Nanobody swaps against a Spo0A C-terminal domain-containing protein

The surface covered by the binder, a nanobody, was a largely hydrophobic stretch of helix and loop with an adjoining strand. It belonged to a sporulation initiation factor Spo0A C-terminal domain-containing protein from Oscillospiraceae. All structures and effects below were computed, and none was confirmed by experiment.

Target sequence: MDVTCEIEKNRQAEVVLACLGIARRYQGWRYIKTALEWALAGWEPDREVFIRLGVTYRVSAASVKQSVSRALWQARVHRPEELAYMTFYVDGTPNRTRRQLCALCTWLRAFEPVCVGNGVFRWRLRE

Starting nanobody: QVQLVETGGGLVQPGGSLRLSCTASGFSVSKVVMTWYRQAPGKQRELVAVIFPFGGETNYTDSVRGRFTISRDNTKNMVYLQMNSLKPEDTAVYYCNVFGSNSWGQGTQVTVSS

Co-folded model of the target and the binder:
Amino acid sequence: MDVTCEIEKNRQAEVVLACLGIARRYQGWRYIKTALEWALAGWEPDREVFIRLGVTYRVSAASVKQSVSRALWQARVHRPEELAYMTFYVDGTPNRTRRQLCALCTWLRAFEPVCVGNGVFRWRLRE
Amino acid sequence: QVQLVETGGGLVQPGGSLRLSCTASGFSVSKVVMTWYRQAPGKQRELVAVIFPFGGETNYTDSVRGRFTISRDNTKNMVYLQMNSLKPEDTAVYYCNVFGSNSWGQGTQVTVSS
């Protein structure tokens, strides 16, 4: 009896964005997706993430940070519990945009989404 | 202030059982991904089990699946690792943590030896 179905690796970054309720119309959606895809391809997230995105999209690192911050603010408003646990938030955790983006990258490197029916996703350890 | 204290380790014969406890303070264990890790001498720390927030879904590495059970008690703010059918290769210091944290407690030693 099949109770789970696999989600293709090239779609998994979009699952993170959907779980956080981040709409495609935000420029930060595109930046977050790219960082997550880099993480799946083996890049360890670090303090240079906005610089690297800025080089890739030919915009300033500050512009990237602002766009990502706006997108993550939408997640905080609409999906605060999901954002908190996917970014390892506990009381006293610095609530900075780079930390949150790097945390999401760390999440997707460790856990993969699986579909359990009725449009419901669950997370499991990657093998 | 966030603190995690692991207890319940000890010396046990192969095939035996132990229950490890993790007492958390400064945050709610029900709202985060709680983990158990272990580190054998000369080895890297490895993840053993996770329990996800809210619904409490659990997941395990293959080496312990079917033998170990992670659980939590939200009222006491505690996380447990029930370890059955212990093998010598389970010998390690066991740590509980919030997933993604670099702050480690002292851990609790589990030794499986005849």

Residues were numbered sequentially along each chain, with no antibody numbering scheme. At the start, the binder's CDR2 lay against target Y85, W107, F111 and the strand around R124, while CDR3 met target F88, T106, A110 and F111. Every swap was made in the binder. Each mutant was built on and compared with the template, meaning the best design up to that point.

1. Note on K31L with N59W: predicted binding went down sharply. In CDR1, K31 had only grazed target Y85. In CDR2, N59 had rested on target R124 and L125 and hydrogen-bonded to the L125 backbone. The mutant could not be placed reliably on the target, so its contacts were unknown and neither swap could be singled out.

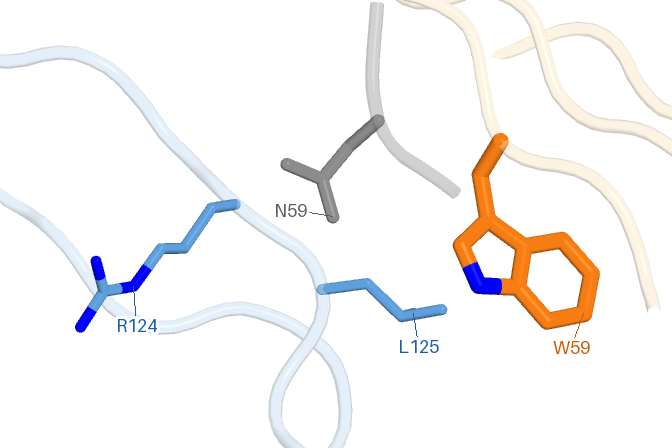
N59W near target R124 and L125, with the old side chain in gray, the new one in orange and target residues in blue. Throughout, dashed lines are the polar contacts of just the one model drawn; only those that persist from model to model count as bonds in the text.

2. For variant N59Y, predicted affinity was far lower than the template's. Tyrosine kept the packing on target R124 and L125, but its hydrogen bond went to the backbone of W123 instead of L125. A bulky ring may have fitted poorly along this strand, even with a hydrogen bond available.

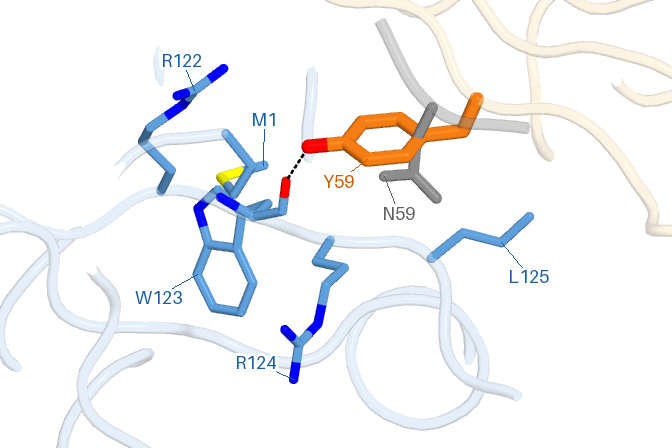
N59Y with target R122, W123, R124 and L125.

3. N59Q, compared with the template, produced tighter predicted binding. Glutamine carries the same amide as asparagine on a side chain one carbon longer, and it hydrogen-bonded to the backbone of both target W123 and L125. It kept the packing on R124 and gave up that on L125, while binder F99 gained contact with target W107. The extra reach probably anchored CDR2 better to the strand. This mutant became the template.

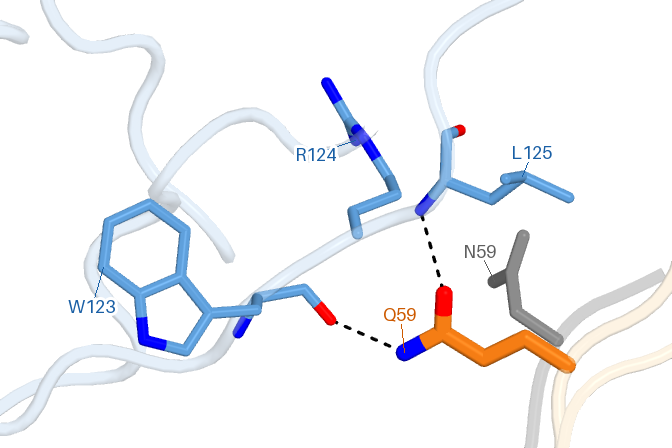
N59Q with target W123, R124 and L125.

4. Note on F99M: predicted binding fell steeply. The CDR3 phenylalanine had lain against target F88, T106, W107, A110 and F111, whereas methionine reached only F88 and F111. Hydrophobic character alone seemed insufficient here, since a slim, flexible chain could not cover the surface that the flat ring had.

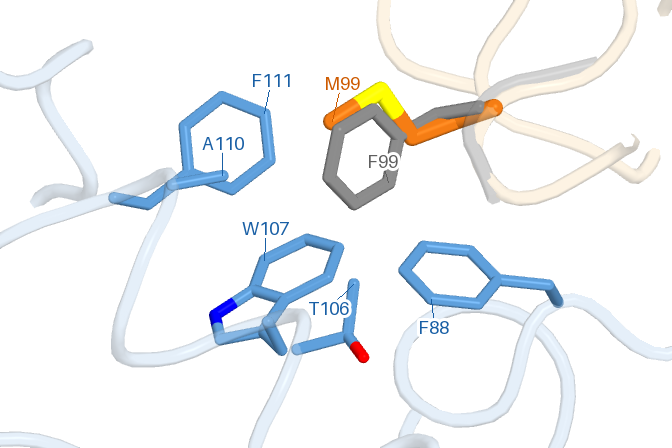
F99M with target F88, T106, W107, A110 and F111.

5. The variant carrying F27Y and E57D had lower predicted affinity than the template. In CDR1, tyrosine sat on target V90 as phenylalanine had. In CDR2, E57 had only brushed target R122 and W123, and D57 formed a salt bridge with R122. However, binder Q59 lost both of its backbone hydrogen bonds. That loss may have outweighed the new charge pair, though the effects of the two swaps were not separated.

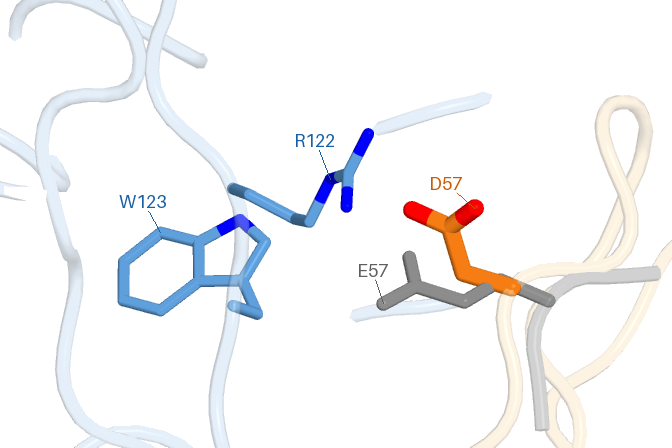
E57D with target R122 and W123.

6. K31T with Q59N produced far looser predicted binding than the template. Threonine, like lysine, made only glancing contact with target Y85. The restored N59 lay on target R124 and L125 without either of glutamine's hydrogen bonds, and binder E57 settled against target R122. Undoing the swap from mutant 3 probably accounted for part of the drop, but K31T could also have contributed.

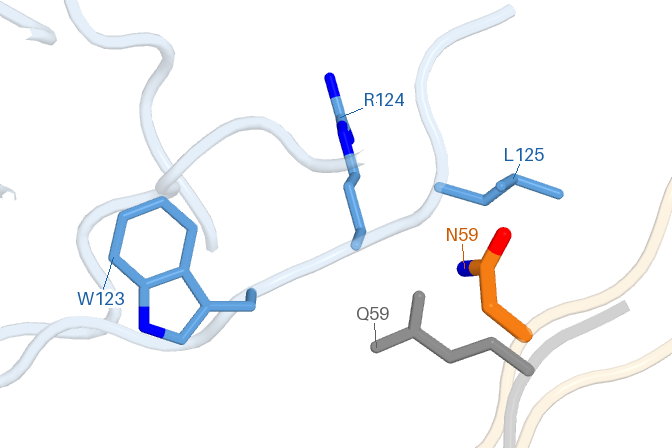
Q59N with target W123, R124 and L125.

7. Note on F99T: predicted binding dropped a long way. Like methionine, threonine kept target F88 and F111 but lost T106, W107 and A110. Two chemically different replacements had given up the same contacts, which suggested that the size and shape of the ring were what suited this patch.

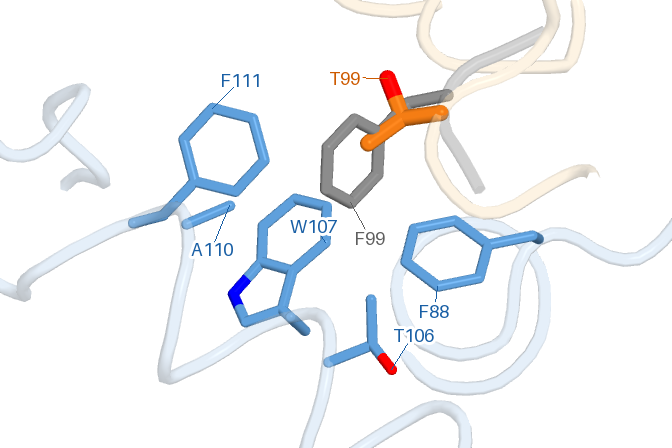
F99T with target F88, T106, W107, A110 and F111.

8. For the variant combining E57A and V98L, predicted affinity was lower. Alanine lost the light contact that E57 had made with target R122 and W123. In CDR3, leucine skimmed target V90 just as valine had. Binder F99 also came off target W107, so one of these peripheral swaps may have disturbed the central packing.

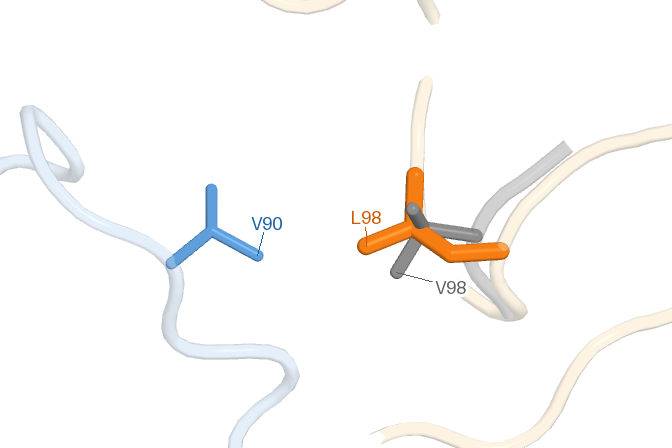
V98L with target V90.

9. F27W with F99V, set against the template, gave much weaker predicted binding. F27 had rested on target V90, and F99 on the patch around target W107 and F111. No dependable bound arrangement emerged for the mutant. Removing the ring at 99 was a plausible cause, given mutants 4 and 7, but a cost from the larger tryptophan at 27 could not be excluded.

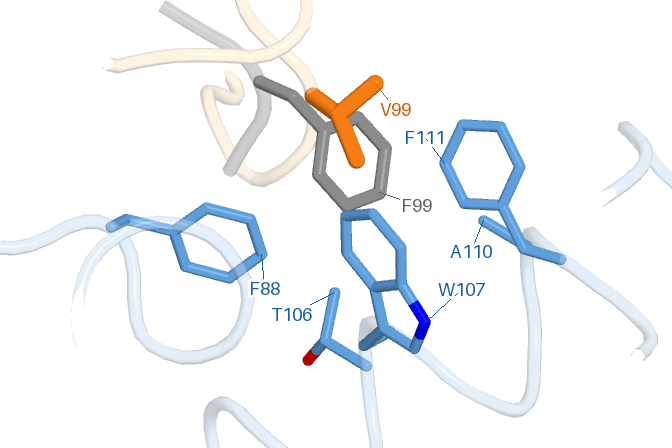
F99V with target F88, T106, W107, A110 and F111.

10. Note on K31N: predicted binding went down. The swap replaced a long, positively charged side chain with a short, neutral one, yet both were only marginally in touch with target Y85. The contacts did not explain the decline.

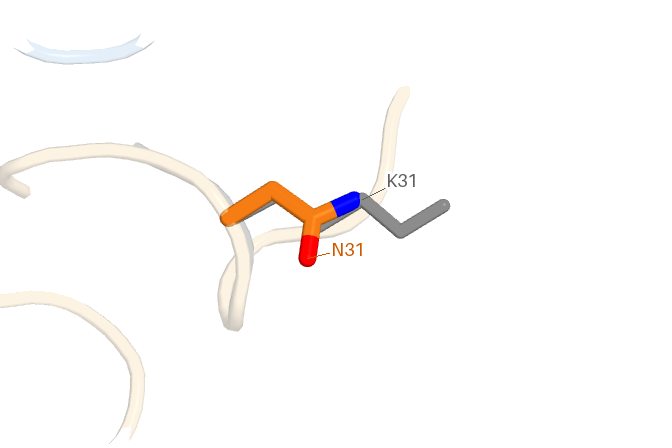
K31N, with no target residue close enough to be drawn.

11. Variant F52H had far lower predicted affinity than the template. In CDR2, F52 had nestled against three target aromatics, W107, F111 and W123. Histidine held only F111, and a new contact between binder Q59 and target L125 did not make up the difference. The smaller, more polar ring appeared to be a poor match for this hydrophobic cluster.

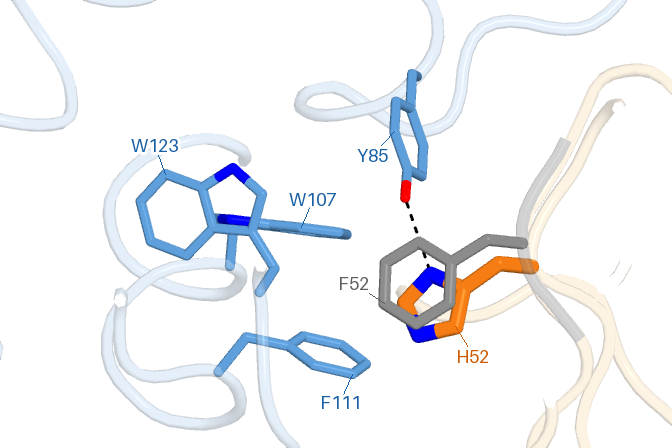
F52H with target Y85, W107, F111 and W123.

12. V33I produced much looser predicted binding than the template. Both side chains sat on target W107 from CDR1, but in the mutant, binder F52 lost target W123 and binder Q59 lost its packing on target R124. Framework D62 also came up against target E127, a like charge. One extra carbon may have been enough to shift CDR2 in a tightly fitted region.

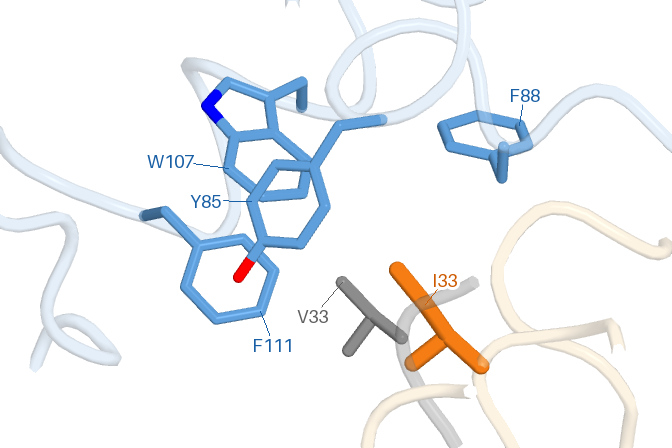
V33I with target Y85, F88, W107 and F111.

13. Note on P53M with G100I: predicted binding fell sharply. In CDR2, methionine lay on target Y85 as proline had. In CDR3, G100 had scarcely reached target F88, while isoleucine contacted T87, F88, A103 and T106. Binder V98 gained target F88, binder F27 moved from target V90 to F88, and framework R65 formed a salt bridge with target E127. Meanwhile binder F52 lost target W107, and binder F99 lost target F88. The added contacts may have come at the expense of the aromatic core, with either swap possibly responsible.

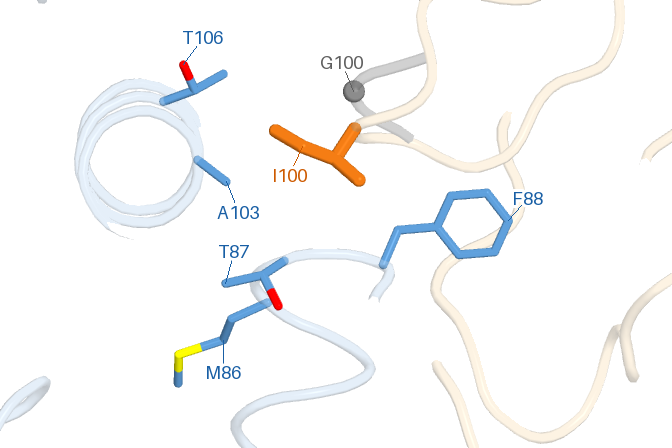
G100I with target M86, T87, F88, A103 and T106.

14. For the variant pairing P53W with F99M, predicted affinity was far lower. The swaps removed the proline on target Y85 and the ring on the central hydrophobic patch, and the modelled complex was too uncertain for contacts to be read. F99M alone had already caused a large loss, so little could be inferred about tryptophan at 53.

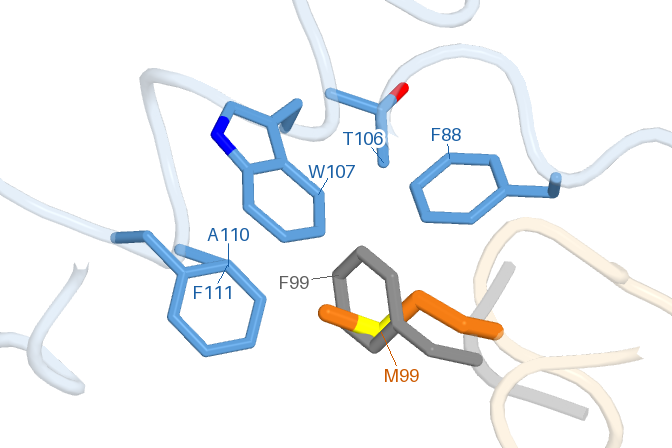
F99M with target F88, T106, W107, A110 and F111.

15. Q59W with G100I gave far weaker predicted binding than the template. Q59 had been hydrogen-bonded to the backbone of target W123 and L125, and G100 had just grazed target F88. As in mutant 1, which also carried W59, no trustworthy placement was found. Together with N59Y, this pointed to large aromatics being unsuitable beside the strand, although tryptophan was never tested alone.

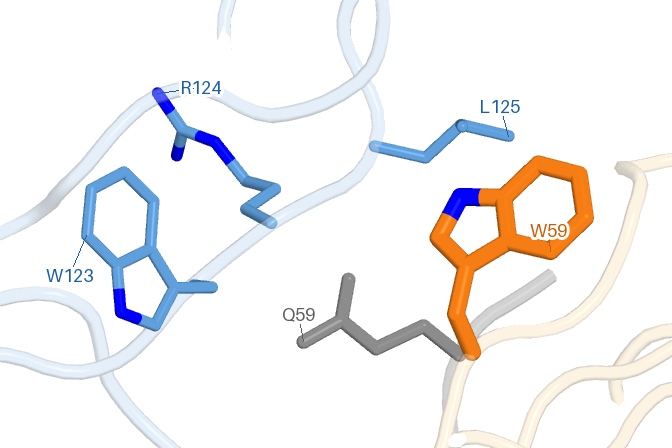
Q59W with target W123, R124 and L125.

16. Note on P53H: predicted binding went down steeply. Histidine still lay against target Y85, so the contacts offered no explanation. Proline restricts the backbone and may have held CDR2 in a shape that presented the neighbouring F52 to the target. That would also fit the large losses in the mutants carrying methionine or tryptophan at 53.

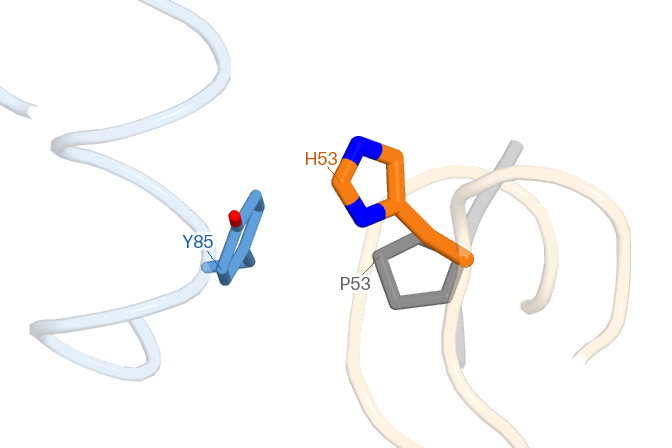
P53H with target Y85.

17. The variant carrying Q59D and G100L had higher predicted affinity than the template. Aspartate gave up the hydrogen bond to the target W123 backbone, kept the one to L125, and packed on both R124 and L125. Its negative charge may have suited the nearby arginine, although no salt bridge was seen. Where glycine had barely met target F88, leucine covered T87, F88, A103 and T106. Binder V98 and S101 gained target F88 as binder F99 let go of it, and binder V50 gained target L125. Leucine reached the same residues as isoleucine had in mutant 13, but this time binder F52 stayed on target W107. Broader coverage with the core preserved was a plausible reason for the gain, though neither swap was isolated. Both were carried forward.

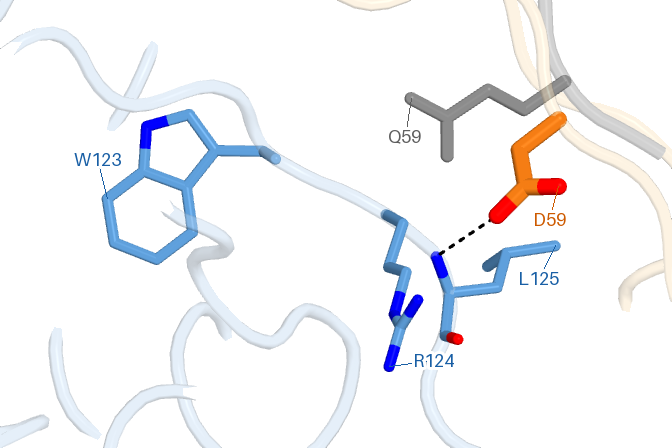
Q59D with target W123, R124 and L125.

Mutant 17 was the best design overall. It differed from the starting nanobody by N59D and G100L, had a confidently modelled interface, and was predicted to bind more tightly than the start.

Final nanobody: QVQLVETGGGLVQPGGSLRLSCTASGFSVSKVVMTWYRQAPGKQRELVAVIFPFGGETDYTDSVRGRFTISRDNTKNMVYLQMNSLKPEDTAVYYCNVFLSNSWGQGTQVTVSS

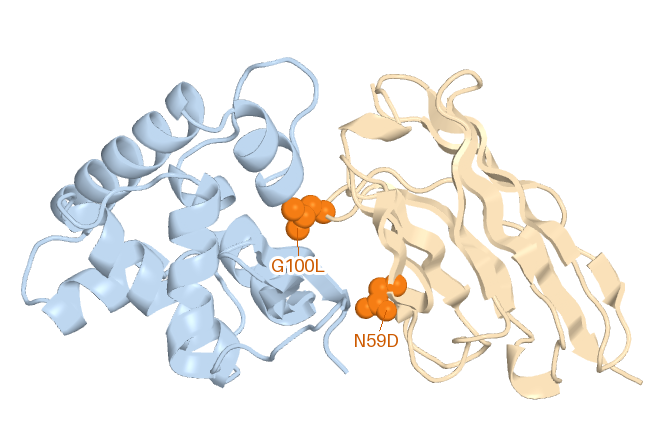
The whole final complex, with the target in pale blue, the binder in pale orange and the side chains that differ from the start as orange spheres.

The predictions favored a binder built around two phenylalanines: F52 against target W107, F111 and W123, and F99 against target T106, W107, A110 and F111. Around them, they favored a compact valine at binder position 33, on target W107, and proline at 53, on target Y85. At 59, the preferred side chains were modest in size, polar and hydrogen-bonded to the backbone of the target strand at L125. Glutamine helped by itself, and aspartate did well alongside leucine at 100, which extended the interface over target T87, F88, A103 and T106.

The predictions went against smaller or more polar replacements for either phenylalanine, extra bulk at 33, loss of the proline and large aromatics at 59. They also favored keeping binder K31, despite its slight contact. New contacts, even a salt bridge, did not improve predicted binding in mutants where binder F52 lost part of its aromatic cluster or position 59 lost its hold on the target backbone.